# Replacements in a minibinder against an aminotransferase-like plant mobile domain-containing protein

The target is an aminotransferase-like plant mobile domain-containing protein from Maleae.

Target sequence: MRNKFTHDVRVLVRDKCSANWESWRIVPEEIKTHLVDEFEPDWDIDQSDPNLMKCIDNIFKSSFRKWKFDVQCEAELNRIPKPPAVE

Starting binder sequence: DDDDDDDDFDELLEIARGISNLKSKKIIVKSLIMMTKEKFDFKIIRVRRSRLSRRRKRRRIRRIRRKRRRIVRQLINYLLEVIRKLRIAAR

Co-folded model of the target and the binder:
């Protein structure tokens, strides 16, 4: 069974992030905070645990990288000639 | 831009070991296993797309696969330890 936690993170990243952001580092802090806040009620995240929060940030970073990679792969297959950044 | 730089896997595992809630730790370690496999898959694809010769690509991919296997084994062993602790706590 695949990890539901990681799947939910991927859905949020796909729905809320812009392809204009070249890396996770440059994503605005407001967006990162929003992602965690939208995620917290479903998963009972203890935001006072700094180790947990660092790991969650890294999981979002990894999901952001995967999403960008998947978009690039689809463009290379000639199905989507432009990146989604225009929207 | 692929400058998300980090093969600091040892640091990330140490941070995960610091999580106090065992249920949260289990979820995180399971997620790290999936992420690690994906991260190394991306590395392999980048090597395949590089300008390296076929022989250098094969050598690089073998090194990447060995490192992935070692790291995933560490994560699985830790996940089993966390699961064991959760079973003891449930008694």
């Amino acid at each position: 069974m695949r990890n539901k936690f990681t799947h939910d993170v991927r859905v949020l990243v796909r729905d809320k992030c812009s392809a204009n952001w070249e890396s996770w580092r440059i994503v605005p802090e407001e967006i990162k905070t929003h992602l965690v806040d939208e995620f917290e009620p479903d998963w009972d995240i203890d935001q006072s645990d700094p180790n947990l929060m660092k790991c969650i940030d890294n999981i979002f970073k990894s999901s952001f990288r995967k999403w960008k990679f998947d978009v690039q792969c689809e463009a290379e297959l000639n199905r989507i000639p432009k990146p989604p950044a225009v929207e | 831009d692929d400058d998300d730089d980090d093969d600091d896997f040892d640091e990330l595992l140490e941070i995960a070991r610091g999580i106090s809630n065992l249920k949260s730790k289990k979820i995180i370690v399971k997620s790290l296993i999936m992420m690690t496999k994906e991260k190394f898959d991306f590395k392999i694809i980048r090597v395949r797309r590089s300008r390296l010769s076929r022989r250098r690509k094969r050598r690089r991919i073998r090194r990447i696969r060995r490192k992935r296997r070692r790291i995933v084994r560490q994560l699985i062993n830790y996940l089993l330890e966390v699961i064991r602790k959760l079973r003891i706590a449930a008694r």

Each effect comes from comparing predicted interfaces, so structures and outcomes alike are computed, not measured.

## Step 1: Glu38Asp

The predicted verdict on Glu38Asp is strongly detrimental. Glu38, in the binder's second helix, forms a salt bridge with target Arg10 and rests against Lys66, whereas the variant cannot be placed reliably. Aspartate keeps the charge but is one carbon shorter, so reach may matter here.

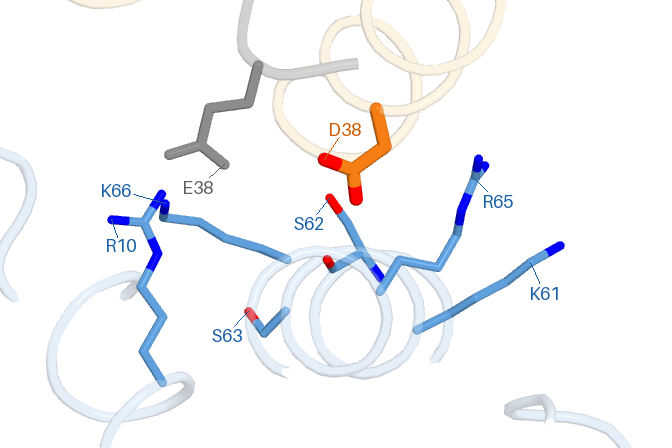
Glu38Asp overlaid on the earlier pose, with the old side chain gray, the new one orange and target residues, including Arg10 and Lys66, blue. Only one of the repeated predictions is pictured each time, with dashes for its possible hydrogen bonds; the text follows the consensus of the predictions, so the two can differ.

## Step 2: Ser31Gln + Met35Phe

For Ser31Gln + Met35Phe, the prediction is greatly reduced binding. In the second helix, Ser31 hydrogen-bonds to target Asn3 and Thr6, while Met35 lies against target Asn58, Ile59 and Ser62. No dependable complex emerges afterward; either bulkier side chain could crowd this surface.

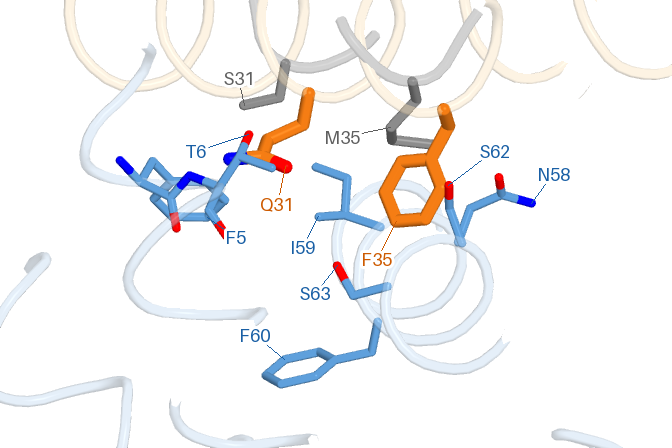
Ser31Gln + Met35Phe on the earlier pose, near target Thr6, Ile59 and Ser62.

## Step 3: Ile15Leu + Glu38Asn

Judged against the starting design, Ile15Leu + Glu38Asn has a far looser predicted hold. Ile15, in the first helix, meets target Asn51, Lys54 and Cys55; the variant's contacts are uncertain. Losing the charge that pairs with target Arg10 is a plausible cause, though leucine's shape may contribute.

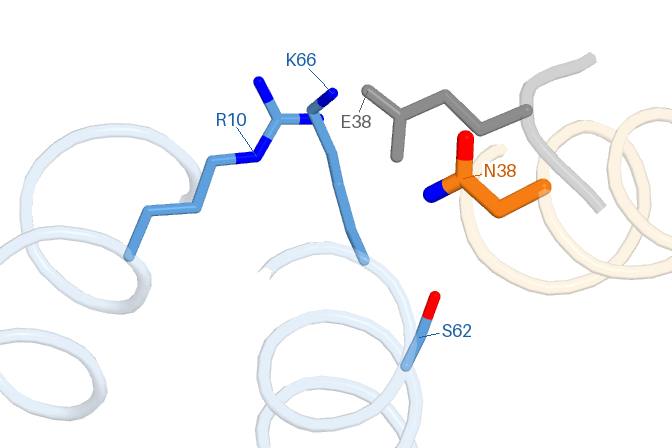
Glu38Asn on the earlier pose, with target Arg10, Ser62 and Lys66.

## Step 4: Ser24Met

Ser24Met is likely an improvement. In the second helix, Ser24 touches only target Leu52. Methionine also reaches target Ile45, and binder Ile28 gains contact with target Ile59. A long nonpolar side chain probably covers this hydrophobic patch better than a small hydroxyl group can. Met24 is carried forward.

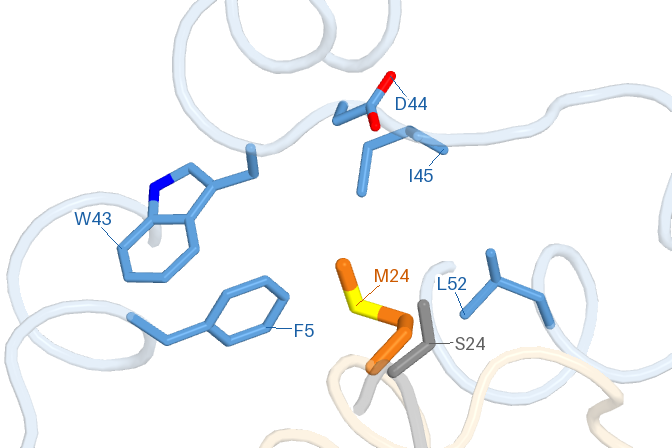
Ser24Met with target Phe5, Trp43, Ile45 and Leu52.

## Step 5: Ile15Phe + Met24Leu

Modelling Ile15Phe + Met24Leu gives essentially unaltered binding. Phe15 keeps isoleucine's contacts with target Asn51 and Lys54, and Leu24 keeps methionine's with target Ile45 and Leu52. Both sites seem to accept another hydrophobic shape, but neither replacement is kept.

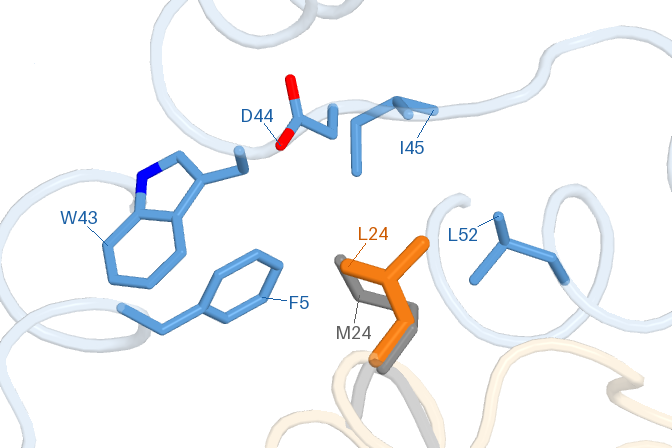
Met24Leu beside target Ile45 and Leu52.

## Step 6: Ser20Ala + Ile28Val

Once Ser20Ala + Ile28Val is introduced, the predicted interaction persists about as before. Binder loop residue 20 bonds to target Asp49 through its backbone, which alanine preserves. Val28 retains target Cys55 but loses Phe5, Leu52 and Ile59, and binder Ser31 releases target Asn3. Binder Met24 picks up Phe5, perhaps compensating. The pair is set aside.

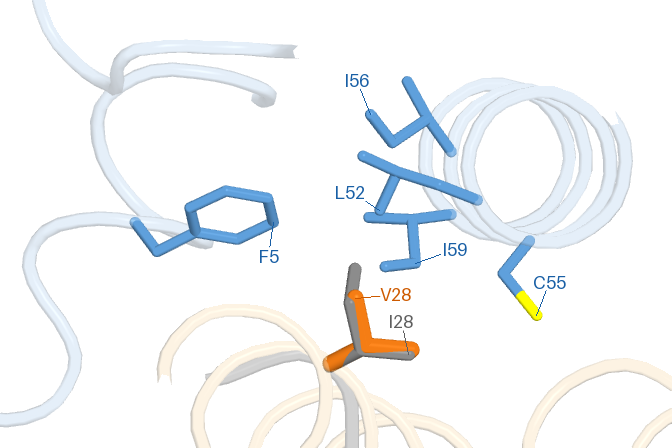
Ile28Val among target Phe5, Leu52, Cys55 and Ile59.

## Step 7: Glu38Pro

The computed verdict on Glu38Pro is severely detrimental. The pose in which Glu38 meets target Arg10 and Lys66 gives way to an uncertain one. Proline lacks both the charge and the backbone hydrogen that a helix needs, and either loss could matter.

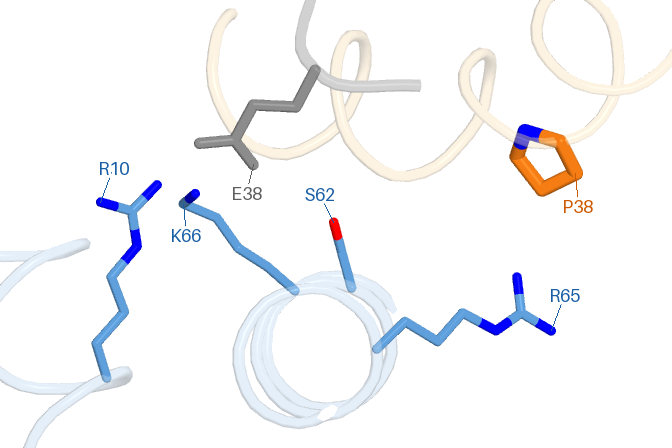
Glu38Pro on the earlier pose, near target Arg10 and Lys66.

## Step 8: Ile27Tyr + Ser31Asn

Ile27Tyr + Ser31Asn is predicted to reduce binding. Tyr27 touches target Phe5 and Trp43, as isoleucine does. Asn31 keeps target Thr6 and Ile59 and adds Phe5, but both it and binder Met34 lose target Asn3. Larger polar groups may suit this mostly hydrophobic patch poorly, though their effects cannot be separated.

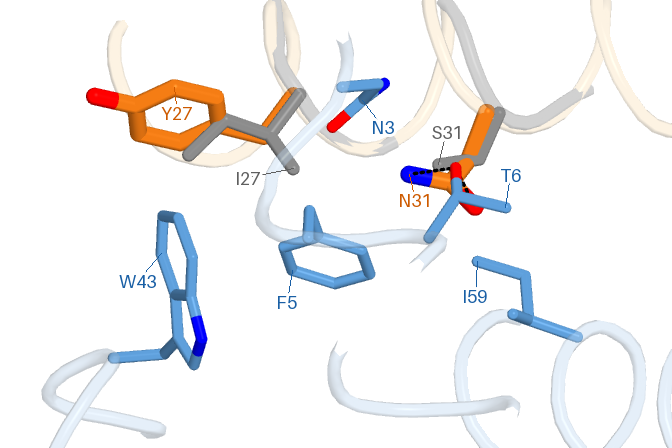
Ile27Tyr + Ser31Asn with target Asn3, Phe5, Thr6 and Trp43.

## Step 9: Leu12Lys + Ile15Phe

Against the best design so far, Leu12Lys + Ile15Phe has a much looser modelled hold. Leu12, in the first helix, sits against target Cys55 and Asn58; the variant finds no convincing placement. Since Phe15 is tolerated in step 5, suspicion falls on putting lysine's charge into a packed site.

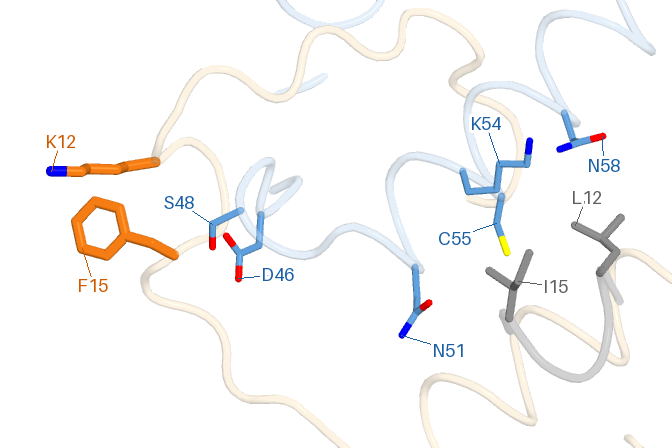
Leu12Lys + Ile15Phe on the earlier pose, facing target Asn51, Lys54, Cys55 and Asn58.

## Step 10: Ile19Thr + Phe42Tyr

Ile19Thr + Phe42Tyr is likely a major setback. Beforehand, loop residue Ile19 covers target Asn51, Leu52 and Cys55, and second-helix Phe42 meets target Lys66 and Phe69. Afterward, the arrangement is unresolved. Each replacement brings a hydroxyl to a packing contact, where it may lack a partner.

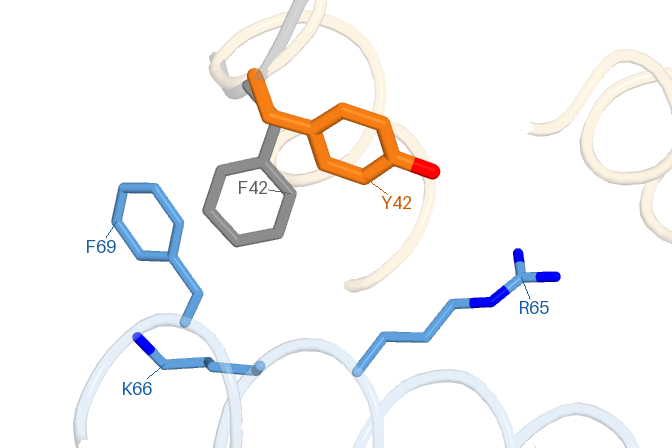
Phe42Tyr on the earlier pose, beside target Arg65, Lys66 and Phe69.

## Step 11: Ile15Val + Ile19Gln

The computed result for Ile15Val + Ile19Gln is badly impaired binding. The two isoleucines together cover target Asn51, Leu52, Lys54 and Cys55, and no trustworthy pose remains without them. As in step 10, a polar residue at binder position 19 is a suspect, though not an isolated one.

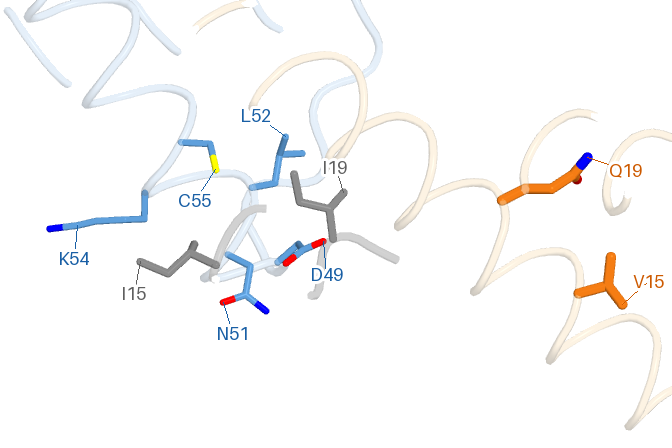
Ile15Val + Ile19Gln on the earlier pose, with target Asn51, Leu52, Lys54 and Cys55.

## Step 12: Ile15Ala + Ser31Ala

Once Ile15Ala + Ser31Ala is introduced, the predicted interaction strengthens. Ala15 still touches target Asn51 and Lys54, and binder Glu11 gains a salt bridge to that lysine. Ala31 gives up hydrogen bonds to target Asn3 and Thr6 and nestles against Phe5 as well as Ile59. Small, helix-favoring alanine may fit better at either site. Both replacements are carried forward.

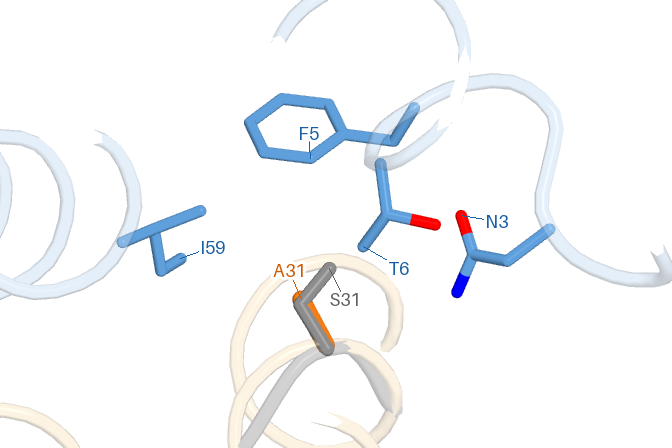
Ser31Ala with target Asn3, Phe5, Thr6 and Ile59.

## Step 13: Lys30Glu

The predicted verdict on Lys30Glu is inconsequential. Lys30, in the second helix, only grazes target Asn3; glutamate hydrogen-bonds to it, and binder Met34 also reaches it. A bond to this loop residue may be worth little more than one to water. Lys30 stays.

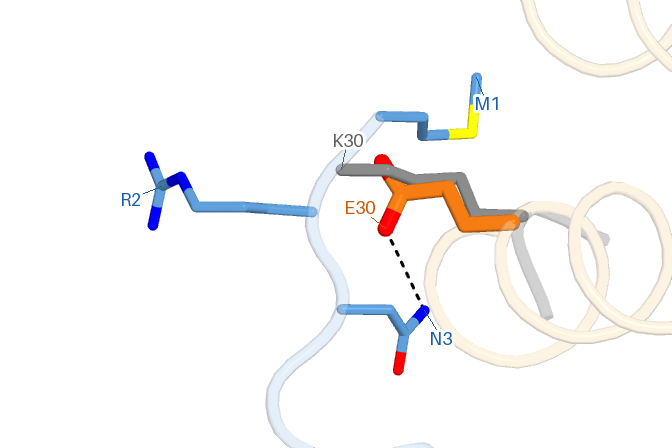
Lys30Glu near target Met1, Arg2 and Asn3.

## Step 14: Ile19Gln + Ile45Lys

For Ile19Gln + Ile45Lys, the prediction is sharply reduced binding. Gln19 keeps target Leu52 but trades packing against Asn51 for a hydrogen bond to Asp49. In the binder's second helix, Lys45 loses isoleucine's contact with target Phe69. The new bond apparently cannot repay the lost nonpolar packing.

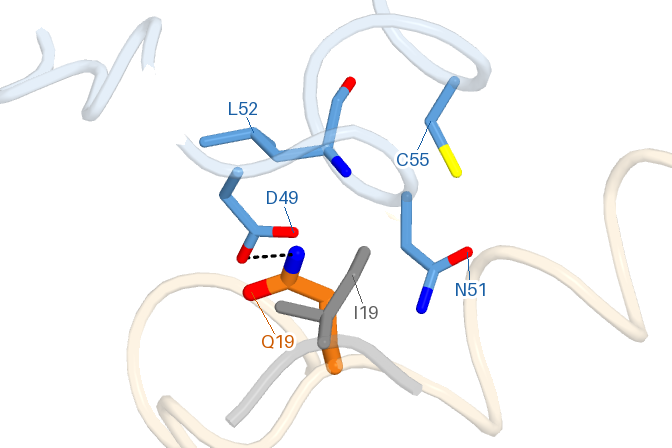
Ile19Gln with target Asp49, Asn51 and Leu52.

## Step 15: Asp1Phe + Ser20Gln

Compared with the best design so far, the expected hold of Asp1Phe + Ser20Gln is neither firmer nor looser. At the binder's tip, Asp1 brushes target Arg65, while Phe1 finds no lasting partner. Gln20 turns a marginal contact with target Asp49 into a backbone hydrogen bond, which needs no particular side chain. Neither is kept.

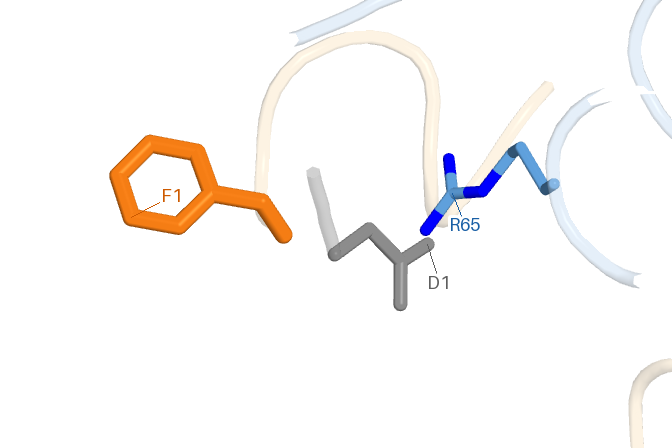
Asp1Phe with target Arg65.

## Step 16: Ala15Ile + Glu38Trp

Ala15Ile + Glu38Trp is likely a setback. Ile15 touches the same residues as alanine, but binder Glu11 loses its salt bridge to target Lys54, while binder Asp3 gains one to target Arg65. Glu38 here contacts only target Lys66; tryptophan adds Arg10, Ser62 and Ser63. Broader contact may not make up for removing an acid between basic residues.

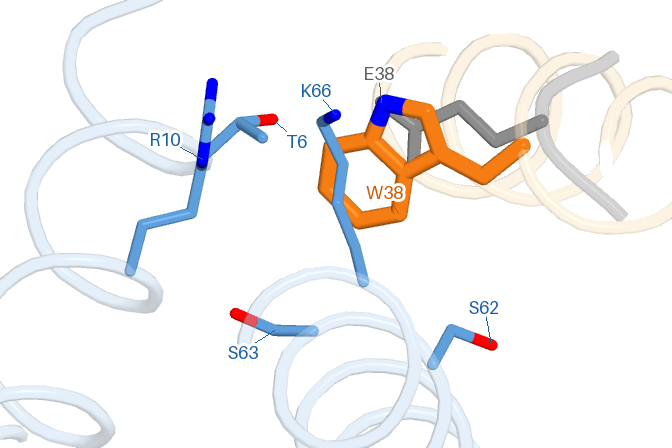
Glu38Trp among target Arg10, Ser62, Ser63 and Lys66.

## Step 17: Lys67Arg

Modelling Lys67Arg returns practically unaltered binding. Neither side chain at this third-helix position makes sustained contact with the target, and the charge is conserved. Lys67 remains.

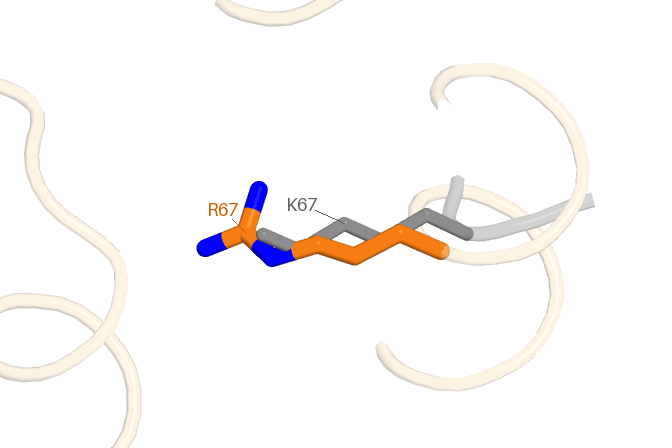
Lys67Arg, with no target residue close enough to draw.

## Step 18: Ala16Glu + Arg49Phe

With Ala16Glu + Arg49Phe in place, the predicted interaction weakens greatly. First-helix Ala16 lightly touches target Cys55, and second-helix Arg49 skims target Phe69 and Cys73. These faint contacts do not explain so large a loss, and the variant offers no reliable structure to inspect.

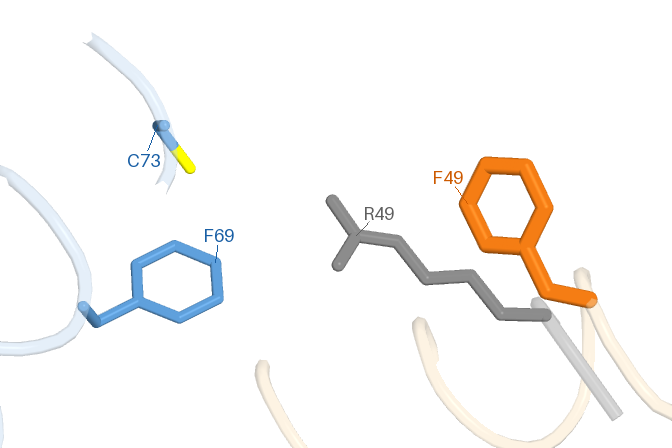
Arg49Phe on the earlier pose, near target Phe69 and Cys73.

## Step 19: Met34Glu + Phe42Met

The computed verdict on Met34Glu + Phe42Met is beneficial. Met34, in the second helix, simply rests on target Thr6; glutamate adds a hydrogen bond to it and a salt bridge to Arg10. Met42 preserves contact with target Lys66 and Phe69, and binder Arg46 now meets Phe69 too. The new polar pairing is an appealing explanation, but either replacement may contribute. Both are kept.

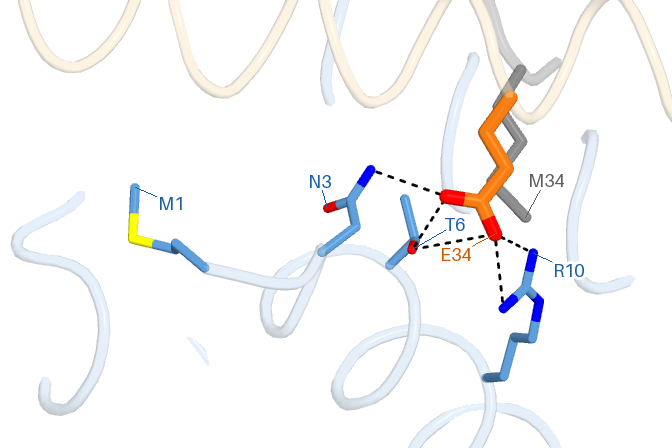
Met34Glu with target Asn3, Thr6 and Arg10.

## Ile15Ala + Ser24Met + Ser31Ala + Met34Glu + Phe42Met

The best design overall combines these replacements and is predicted to bind far better than the starting one.

Final sequence: DDDDDDDDFDELLEAARGISNLKMKKIIVKALIEMTKEKFDMKIIRVRRSRLSRRRKRRRIRRIRRKRRRIVRQLINYLLEVIRKLRIAAR

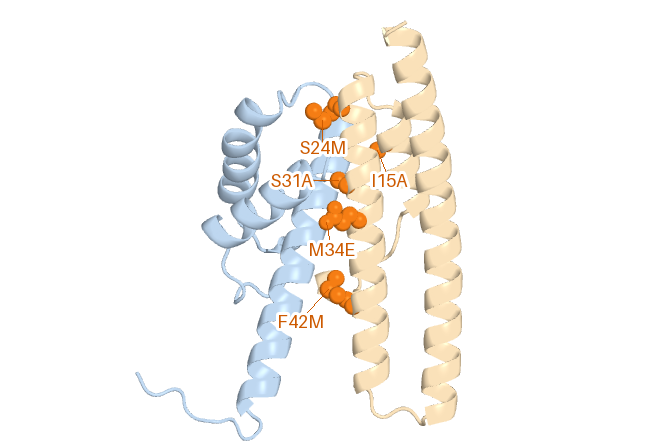
The final complex, with the target pale blue, the binder pale orange and side chains that differ from the start as orange spheres.

## What this target wants from a binder

The predictions favor a hydrophobic center, with binder Leu12, Ile19, Ile27, Ile28 and Met35 covering target Phe5, Trp43, Leu52, Cys55 and Ile59. Methionine or leucine at binder position 24 extends that patch to target Ile45. Position 31 appears to prefer a small side chain, while position 15 accommodates alanine as well as larger nonpolar residues. Farther along, binder Met42 and Ile45 supply nonpolar contact with target Phe69.

Around this center, the predictions favor complementary charges: binder Glu34 and Glu38 toward target Arg10, Glu11 toward target Lys54, and Arg49 toward target Glu76. The clearest warning is against aspartate or proline at position 38. Paired replacements also argue, less directly, against polar residues at 19, lysine at 12 or 45, and extra bulk at 31.